Engineer: The target is a glutaredoxin domain-containing protein from Streptococcus agalactiae: MTAKEAKNVINKNYNIVFYKKSCPYCKIAKKEILEKSKGSDITTFFADVETVSGKELVRKYRISKAPSIVAVRGDNLKVNLYAKDDEDGRMIVEKKVIKDSFR

The starting design is an 85-residue minibinder: NKLSKKELKKVKKEIDKFAELLLKMYKSENSSEAFKEEYGNMSDKEFKKVIKEEMLEMVQIQGDPKALEAVKTFFIILLFGPNPQ

Computed backbone of the complex, before any changes:
């Protein structure tokens, strides 16, 4: 496979799910994200923010919090938190954000 | 969400091959500045080691050997992808 052939396989529709192993917000959302990814045709990458590739993507997409999902759709992209605190300080999974990222 | 021992061995073998390919592409093509910033100070040995470790983690978190093709695509996007618009 040549470099030109490799470049031709670049998909312009994908998700990047950022996470950190020590992040409880990321942990509570993992099952929901994996389930939605399994049922979707949208390619999803899991980027550990503490890895070299994760650090590259954190910089590239200006990620400020680990439980972030980037939905790349052609020339457009959306960045959302997939988990956060509710008004009472309880951790919640942003199920609508996750659902919308996989349709 | 778990790879069998047989699946893991096969995935590691394919990852080894892909890490060699990615290194060759990095050396022969103009890569993105973001990729160069993160990977450009590595020896060939360090480059391949980091790529293999990260690819394996990405396949294992999904627990499906079919994820390997998406993981290969991920690193191609890192290598050649432009900065966000």
């Amino acid at each position: 496979m040549t470099a030109k052939e490799a470049k031709n396989v670049i998909n312009k529709n994908y998700n990047i799910v950022f996470y950190k192993k020590s992040c409880p917000y990321c942990k509570i959302a993992k099952k929901e994200i994996l389930e939605k990814s399994k049922g979707s045709d949208i390619t999803t990458f899991f980027a550990d923010v503490e890895t070299v590739s994760g650090k590259e993507l954190v910089r590239k997409y200006r990620i400020s919090k680990a439980p972030s999902i980037v939905a790349v759709r052609g020339d457009n992209l959306k960045v959302n938190l997939y988990a956060k605190d509710d008004e009472d300080g309880r951790m919640i999974v942003e199920k609508k954000v996750i659902k919308d990222s996989f349709r | 969400n778990k790879l069998s021992k047989k699946e893991l061995k096969k995935v590691k073998k394919e990852i080894d091959k892909f890490a060699e390919l990615l290194l060759k592409m990095y050396k022969s093509e103009n890569s993105s500045e973001a990729f160069k910033e993160e990977y450009g100070n590595m020896s060939d040995k360090e480059f391949k080691k980091v790529i293999k470790e990260e690819m394996l983690e990405m396949v294992q978190i999904q627990g499906d050997p079919k994820a390997l093709e998406a993981v290969k695509t991920f690193f191609i996007i890192l290598l050649f992808g432009p900065n966000p618009q």

How does it sit?

Analyst: Binder helix 4 lies across the target's Ile10, Phe45, Ser53 and Leu57. Helix 3 reaches target Tyr19, Phe46 and Val52, helix 2 meets Glu56 and Arg59, and helix 1 touches Ala3. All structures and binding effects here are computed estimates, untested by experiment.

Engineer: If the binder carries Met25→Ala/Glu38→Ile, does it bind more strongly?

Analyst: No, it is predicted to weaken. Shortening Met25 in helix 1 removes its contact with target Ala3. In helix 2, Ile38 touches target Val52 and Glu56 but cannot keep the glutamate's salt bridge to Arg59. Neither edit can be blamed separately.

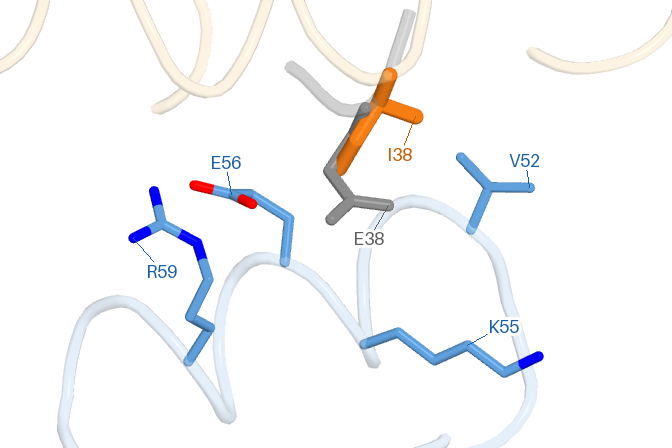
Glu38→Ile near target Val52, Glu56 and Arg59, with the old side chain gray, the new one orange and target residues blue. Each close-up shows one of several predicted models, with close polar atoms joined by dashes; the description keeps to bonds found in a majority of the models.

Engineer: I can only afford improvements. Does Leu78→Glu qualify?

Analyst: It doesn't; predicted binding drops sharply. Leu78, in helix 4, rests against target Ser53 and Leu57, and with glutamate no reliable complex emerges. Burying a charge beside a leucine is probably too costly.

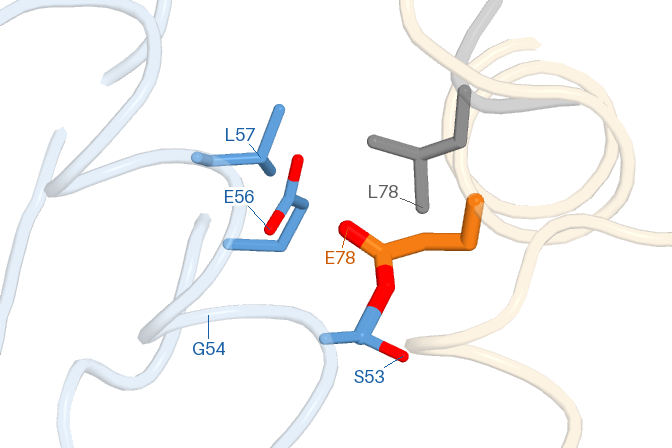
Leu78→Glu with target Ser53, Glu56 and Leu57.

Engineer: Which way does affinity move with Thr73→Ile?

Analyst: Upward, in the prediction, so this becomes the baseline. Both residues only graze target Val9 and Phe45 from helix 4, while binder Pro84 moves from target Lys60 and Tyr61 to Ile10. Isoleucine may suit the nonpolar surroundings, but the contacts don't clearly explain the gain.

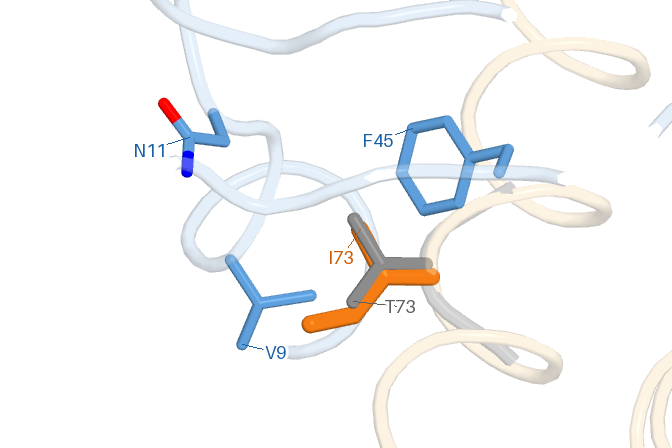
Thr73→Ile with target Val9, Asn11 and Phe45.

Engineer: What happens with Phe74→His/Leu78→Tyr?

Analyst: Modelled binding deteriorates badly, and the binder shifts position. Phe74, also in helix 4, spans target Phe45, Ser53 and Leu57; histidine keeps only Phe45. Tyr78 keeps only Ser53. Both more polar residues leave Leu57, which suggests that covering it matters.

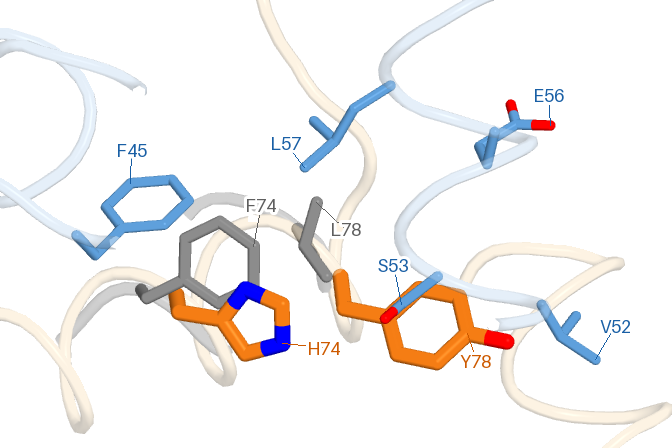
Phe74→His/Leu78→Tyr with target Phe45, Ser53 and Leu57.

Engineer: Would Phe74→Trp bind any differently from the baseline?

Analyst: Yes, far more weakly by prediction. The phenylalanine's fit among target Phe45, Ser53 and Leu57 gives way to no dependable placement of the binder. Tryptophan is aromatic too, but probably too bulky here.

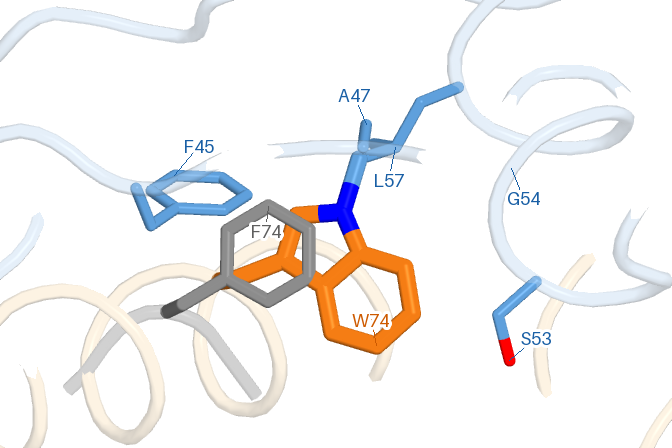
Phe74→Trp with target Phe45, Ser53, Gly54 and Leu57.

Engineer: What would you expect from Gln62→Phe?

Analyst: Expect weaker binding. Gln62, in helix 3, lies against target Phe46. The ring keeps that contact and adds Leu34, while binder Glu57 eases off target Asp48 and Pro84 leaves Ile10. The extra nonpolar contact may not repay that rearrangement.

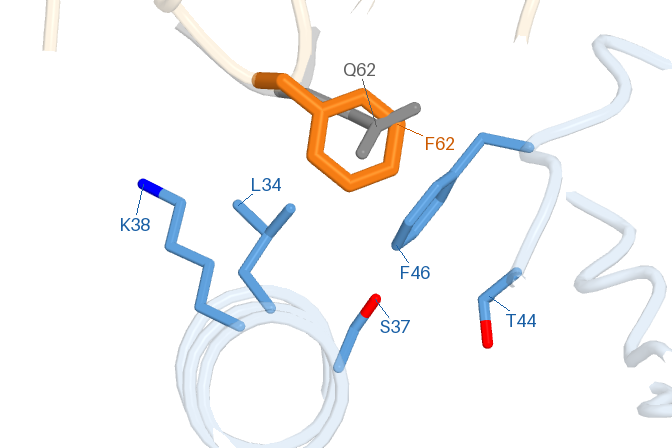
Gln62→Phe with target Leu34, Thr44 and Phe46.

Engineer: Does Leu78→Met strengthen binding?

Analyst: No, it weakens greatly in the model. Methionine keeps target Ser53 and Leu57 and adds Glu56, but binder Phe74 loses Ser53 and binder Ile77 loses Phe45. Leucine's compact, branched shape seems to help seat its neighbours, so being hydrophobic is not enough.

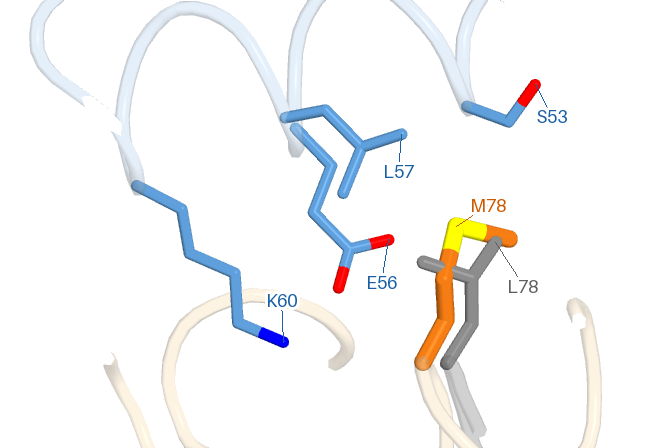
Leu78→Met with target Ser53, Glu56 and Leu57.

Engineer: Is Pro82→Leu worth a place in my budget?

Analyst: It is; predicted binding goes up, and it joins Ile73 in the baseline. In the binder's tail, proline only brushes target Ile10, Tyr14 and Lys60. Leucine settles against Ala6 and Lys7, plausibly adding nonpolar contact with that helix, although binder Glu29 loses its salt bridge to Lys7.

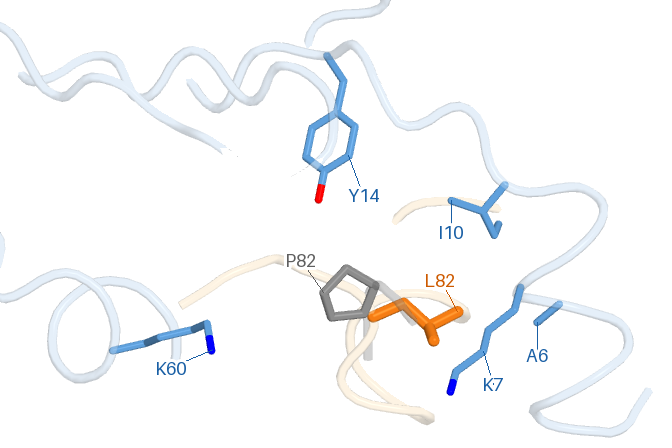
Pro82→Leu with target Ala6, Lys7 and Ile10.

Engineer: Where does Glu54→Ile take the affinity?

Analyst: Steeply downward, as computed. From helix 3, Glu54 touches target Thr51 and Val52, and hydrogen-bonds to the backbone of Val52 and Ser53 and to the Ser53 side chain. Isoleucine's side chain cannot form those bonds, which likely explains why no convincing complex remains.

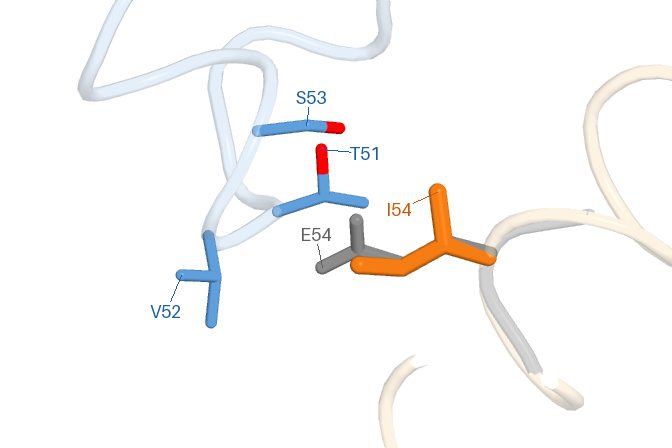
Glu54→Ile, laid onto the earlier design's pose, with target Thr51, Val52 and Ser53.

Engineer: What becomes of binding with Met42→Phe/Phe80→Val?

Analyst: It is predicted to deteriorate. In the loop after helix 2, Phe42 touches target Val52 just as methionine does. In helix 4, Phe80 covers target Thr2, Ala3 and Ala6, whereas valine holds none of them. That loss is the likelier cause, though the edits aren't separated.

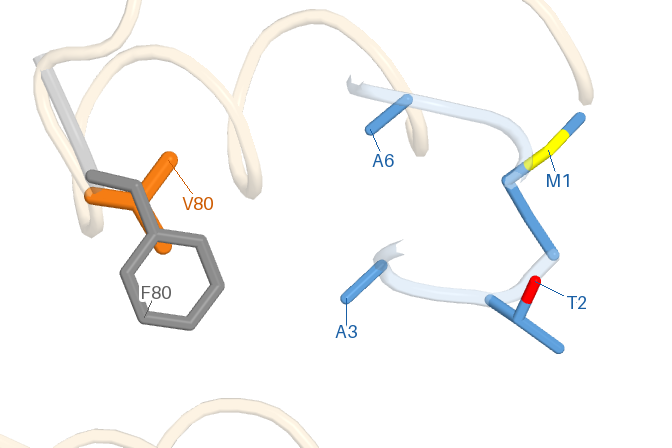
Phe80→Val with target Thr2, Ala3 and Ala6.

Engineer: Does Phe80→Glu make any difference?

Analyst: Yes, modelled binding is much weaker. Glutamate keeps target Ala3 but loses Thr2 and Ala6, and binder Met25 and Glu29 also let go of the target's N-terminus. A charged group seems a poor replacement for a broad ring over these small residues.

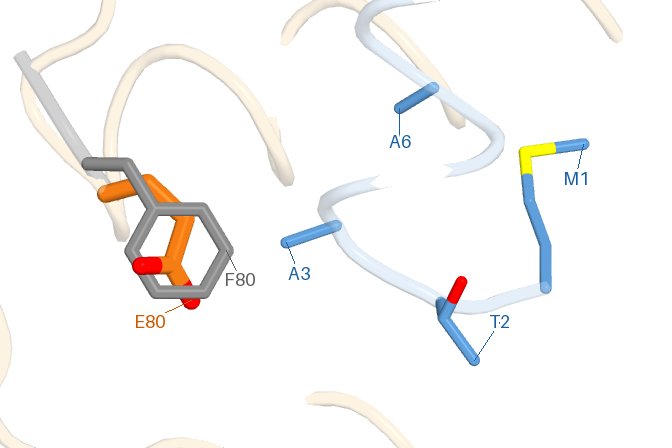
Phe80→Glu with target Thr2, Ala3 and Ala6.

Engineer: What should I expect from Glu57→Tyr/Leu82→Gln?

Analyst: Expect much weaker binding. Binder Glu57, in helix 3, hydrogen-bonds to target Tyr19 and pairs with Lys21, though it sits near the like-charged Asp48. Tyrosine hydrogen-bonds to Tyr19 and Asp48 but forfeits the salt bridge. Gln82 loses leucine's hold on target Ala6 and Lys7. Either loss could be responsible.

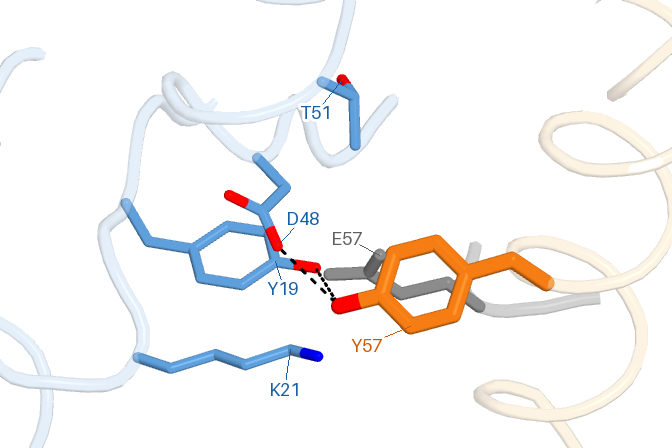
Glu57→Tyr with target Tyr19, Lys21, Asp48 and Thr51.

Engineer: Would binding get stronger with Met42→Val?

Analyst: No, it is predicted to weaken considerably. Methionine reaches target Val52, while valine makes no lasting contact, probably because it is too short. Farther away, binder Phe80 loses target Ala6 and Asn83 loses its hydrogen bond to target Tyr61.

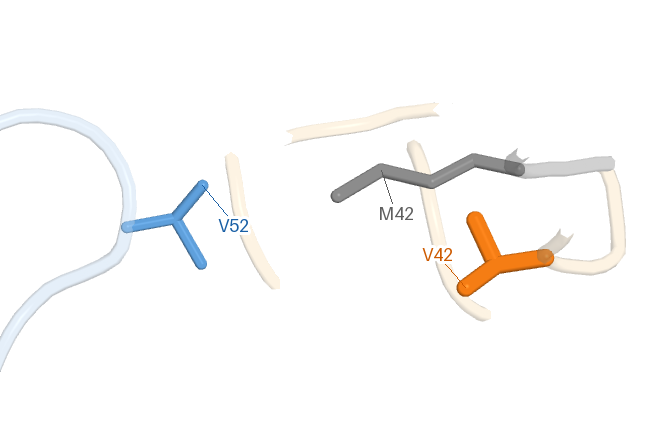
Met42→Val with target Val52.

Engineer: Does Ala34→Asn/Glu38→Ala qualify as an improvement?

Analyst: It does; computed binding rises, and both edits enter the baseline. These helix 2 positions touch target Glu56 before and after, while Ala38 gives up Val52 and the salt bridge to Arg59. Removing a negative charge near Glu56 may help, and binder Glu37 still pairs with Arg59, but neither edit can be credited alone.

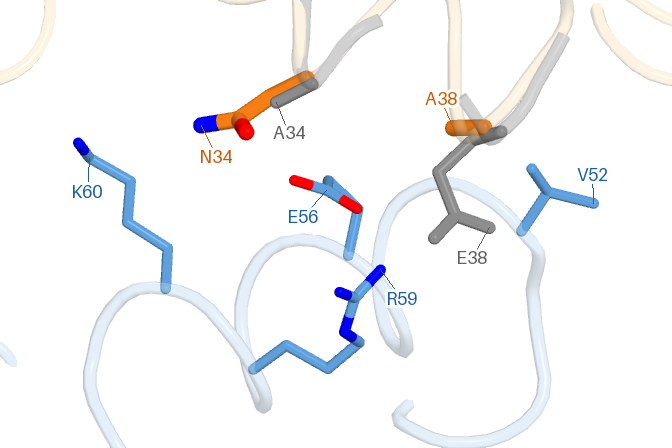
Ala34→Asn/Glu38→Ala with target Val52, Glu56 and Arg59.

Engineer: In which direction does Phe80→Leu move affinity?

Analyst: Downward, the prediction says. Leucine is nonpolar but fails to keep the ring's contacts with target Thr2, Ala3 and Ala6. As with valine, it seems to lack the reach.

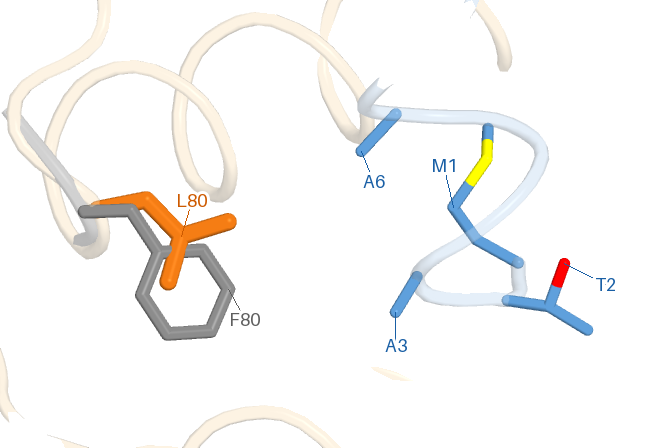
Phe80→Leu with target Thr2, Ala3 and Ala6.

Engineer: And what happens with Phe74→Gln?

Analyst: Modelled binding deteriorates severely. Like histidine, glutamine keeps target Phe45 but loses Ser53 and Leu57. Together with the tryptophan result, this suggests the site needs both phenylalanine's size and its nonpolar character.

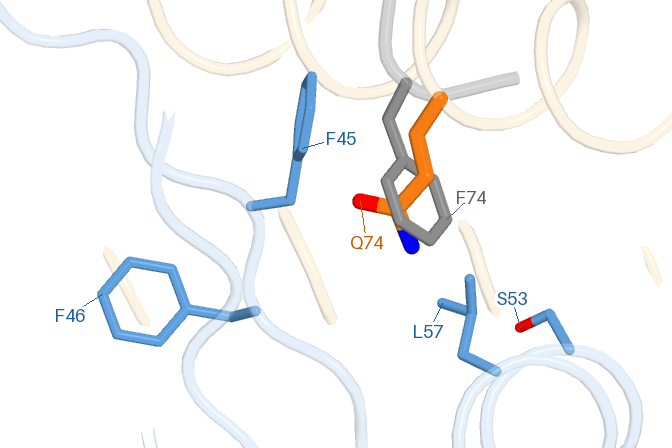
Phe74→Gln with target Phe45, Ser53 and Leu57.

Engineer: Which design is best overall?

Analyst: The one carrying Ala34→Asn/Glu38→Ala/Thr73→Ile/Pro82→Leu, which is predicted to bind far better than the start, with a confidently modelled interface: NKLSKKELKKVKKEIDKFAELLLKMYKSENSSENFKEAYGNMSDKEFKKVIKEEMLEMVQIQGDPKALEAVKIFFIILLFGLNPQ

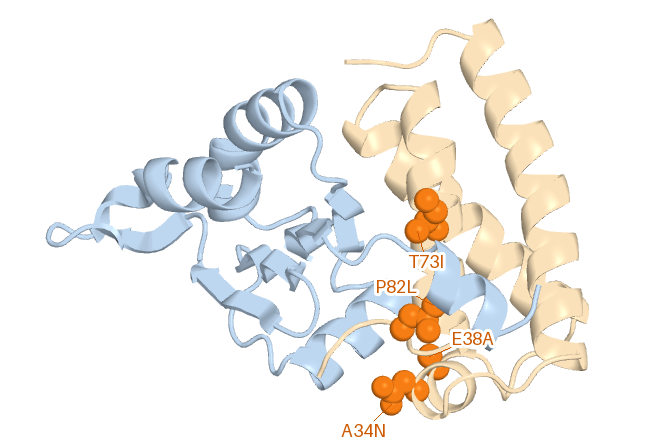
The whole final complex, with the target pale blue, the binder pale orange and the side chains that differ from the start as orange spheres.

Engineer: So what does this target want from a binder?

Analyst: The predictions favor closely fitted nonpolar residues over target Phe45, Ser53 and Leu57, namely binder Phe74 and Leu78. Beside them, binder Glu54 supplies hydrogen bonds to target Val52 and Ser53, and Met42 offers a long side chain toward Val52. The target's N-terminal end favors a broad ring at binder position 80 and leucine at 82.

At the edges, the predictions favor Ile73 and the Asn34/Ala38 pair, and support keeping Gln62 and, less certainly, Glu57. Avoid charge, polarity or altered shape at binder positions 74 and 78, a nonpolar replacement at 54, and smaller side chains at 42 and 80. Don't judge by added contacts alone: Phe62 and Met78 each touch more of the target, yet are predicted to bind less well.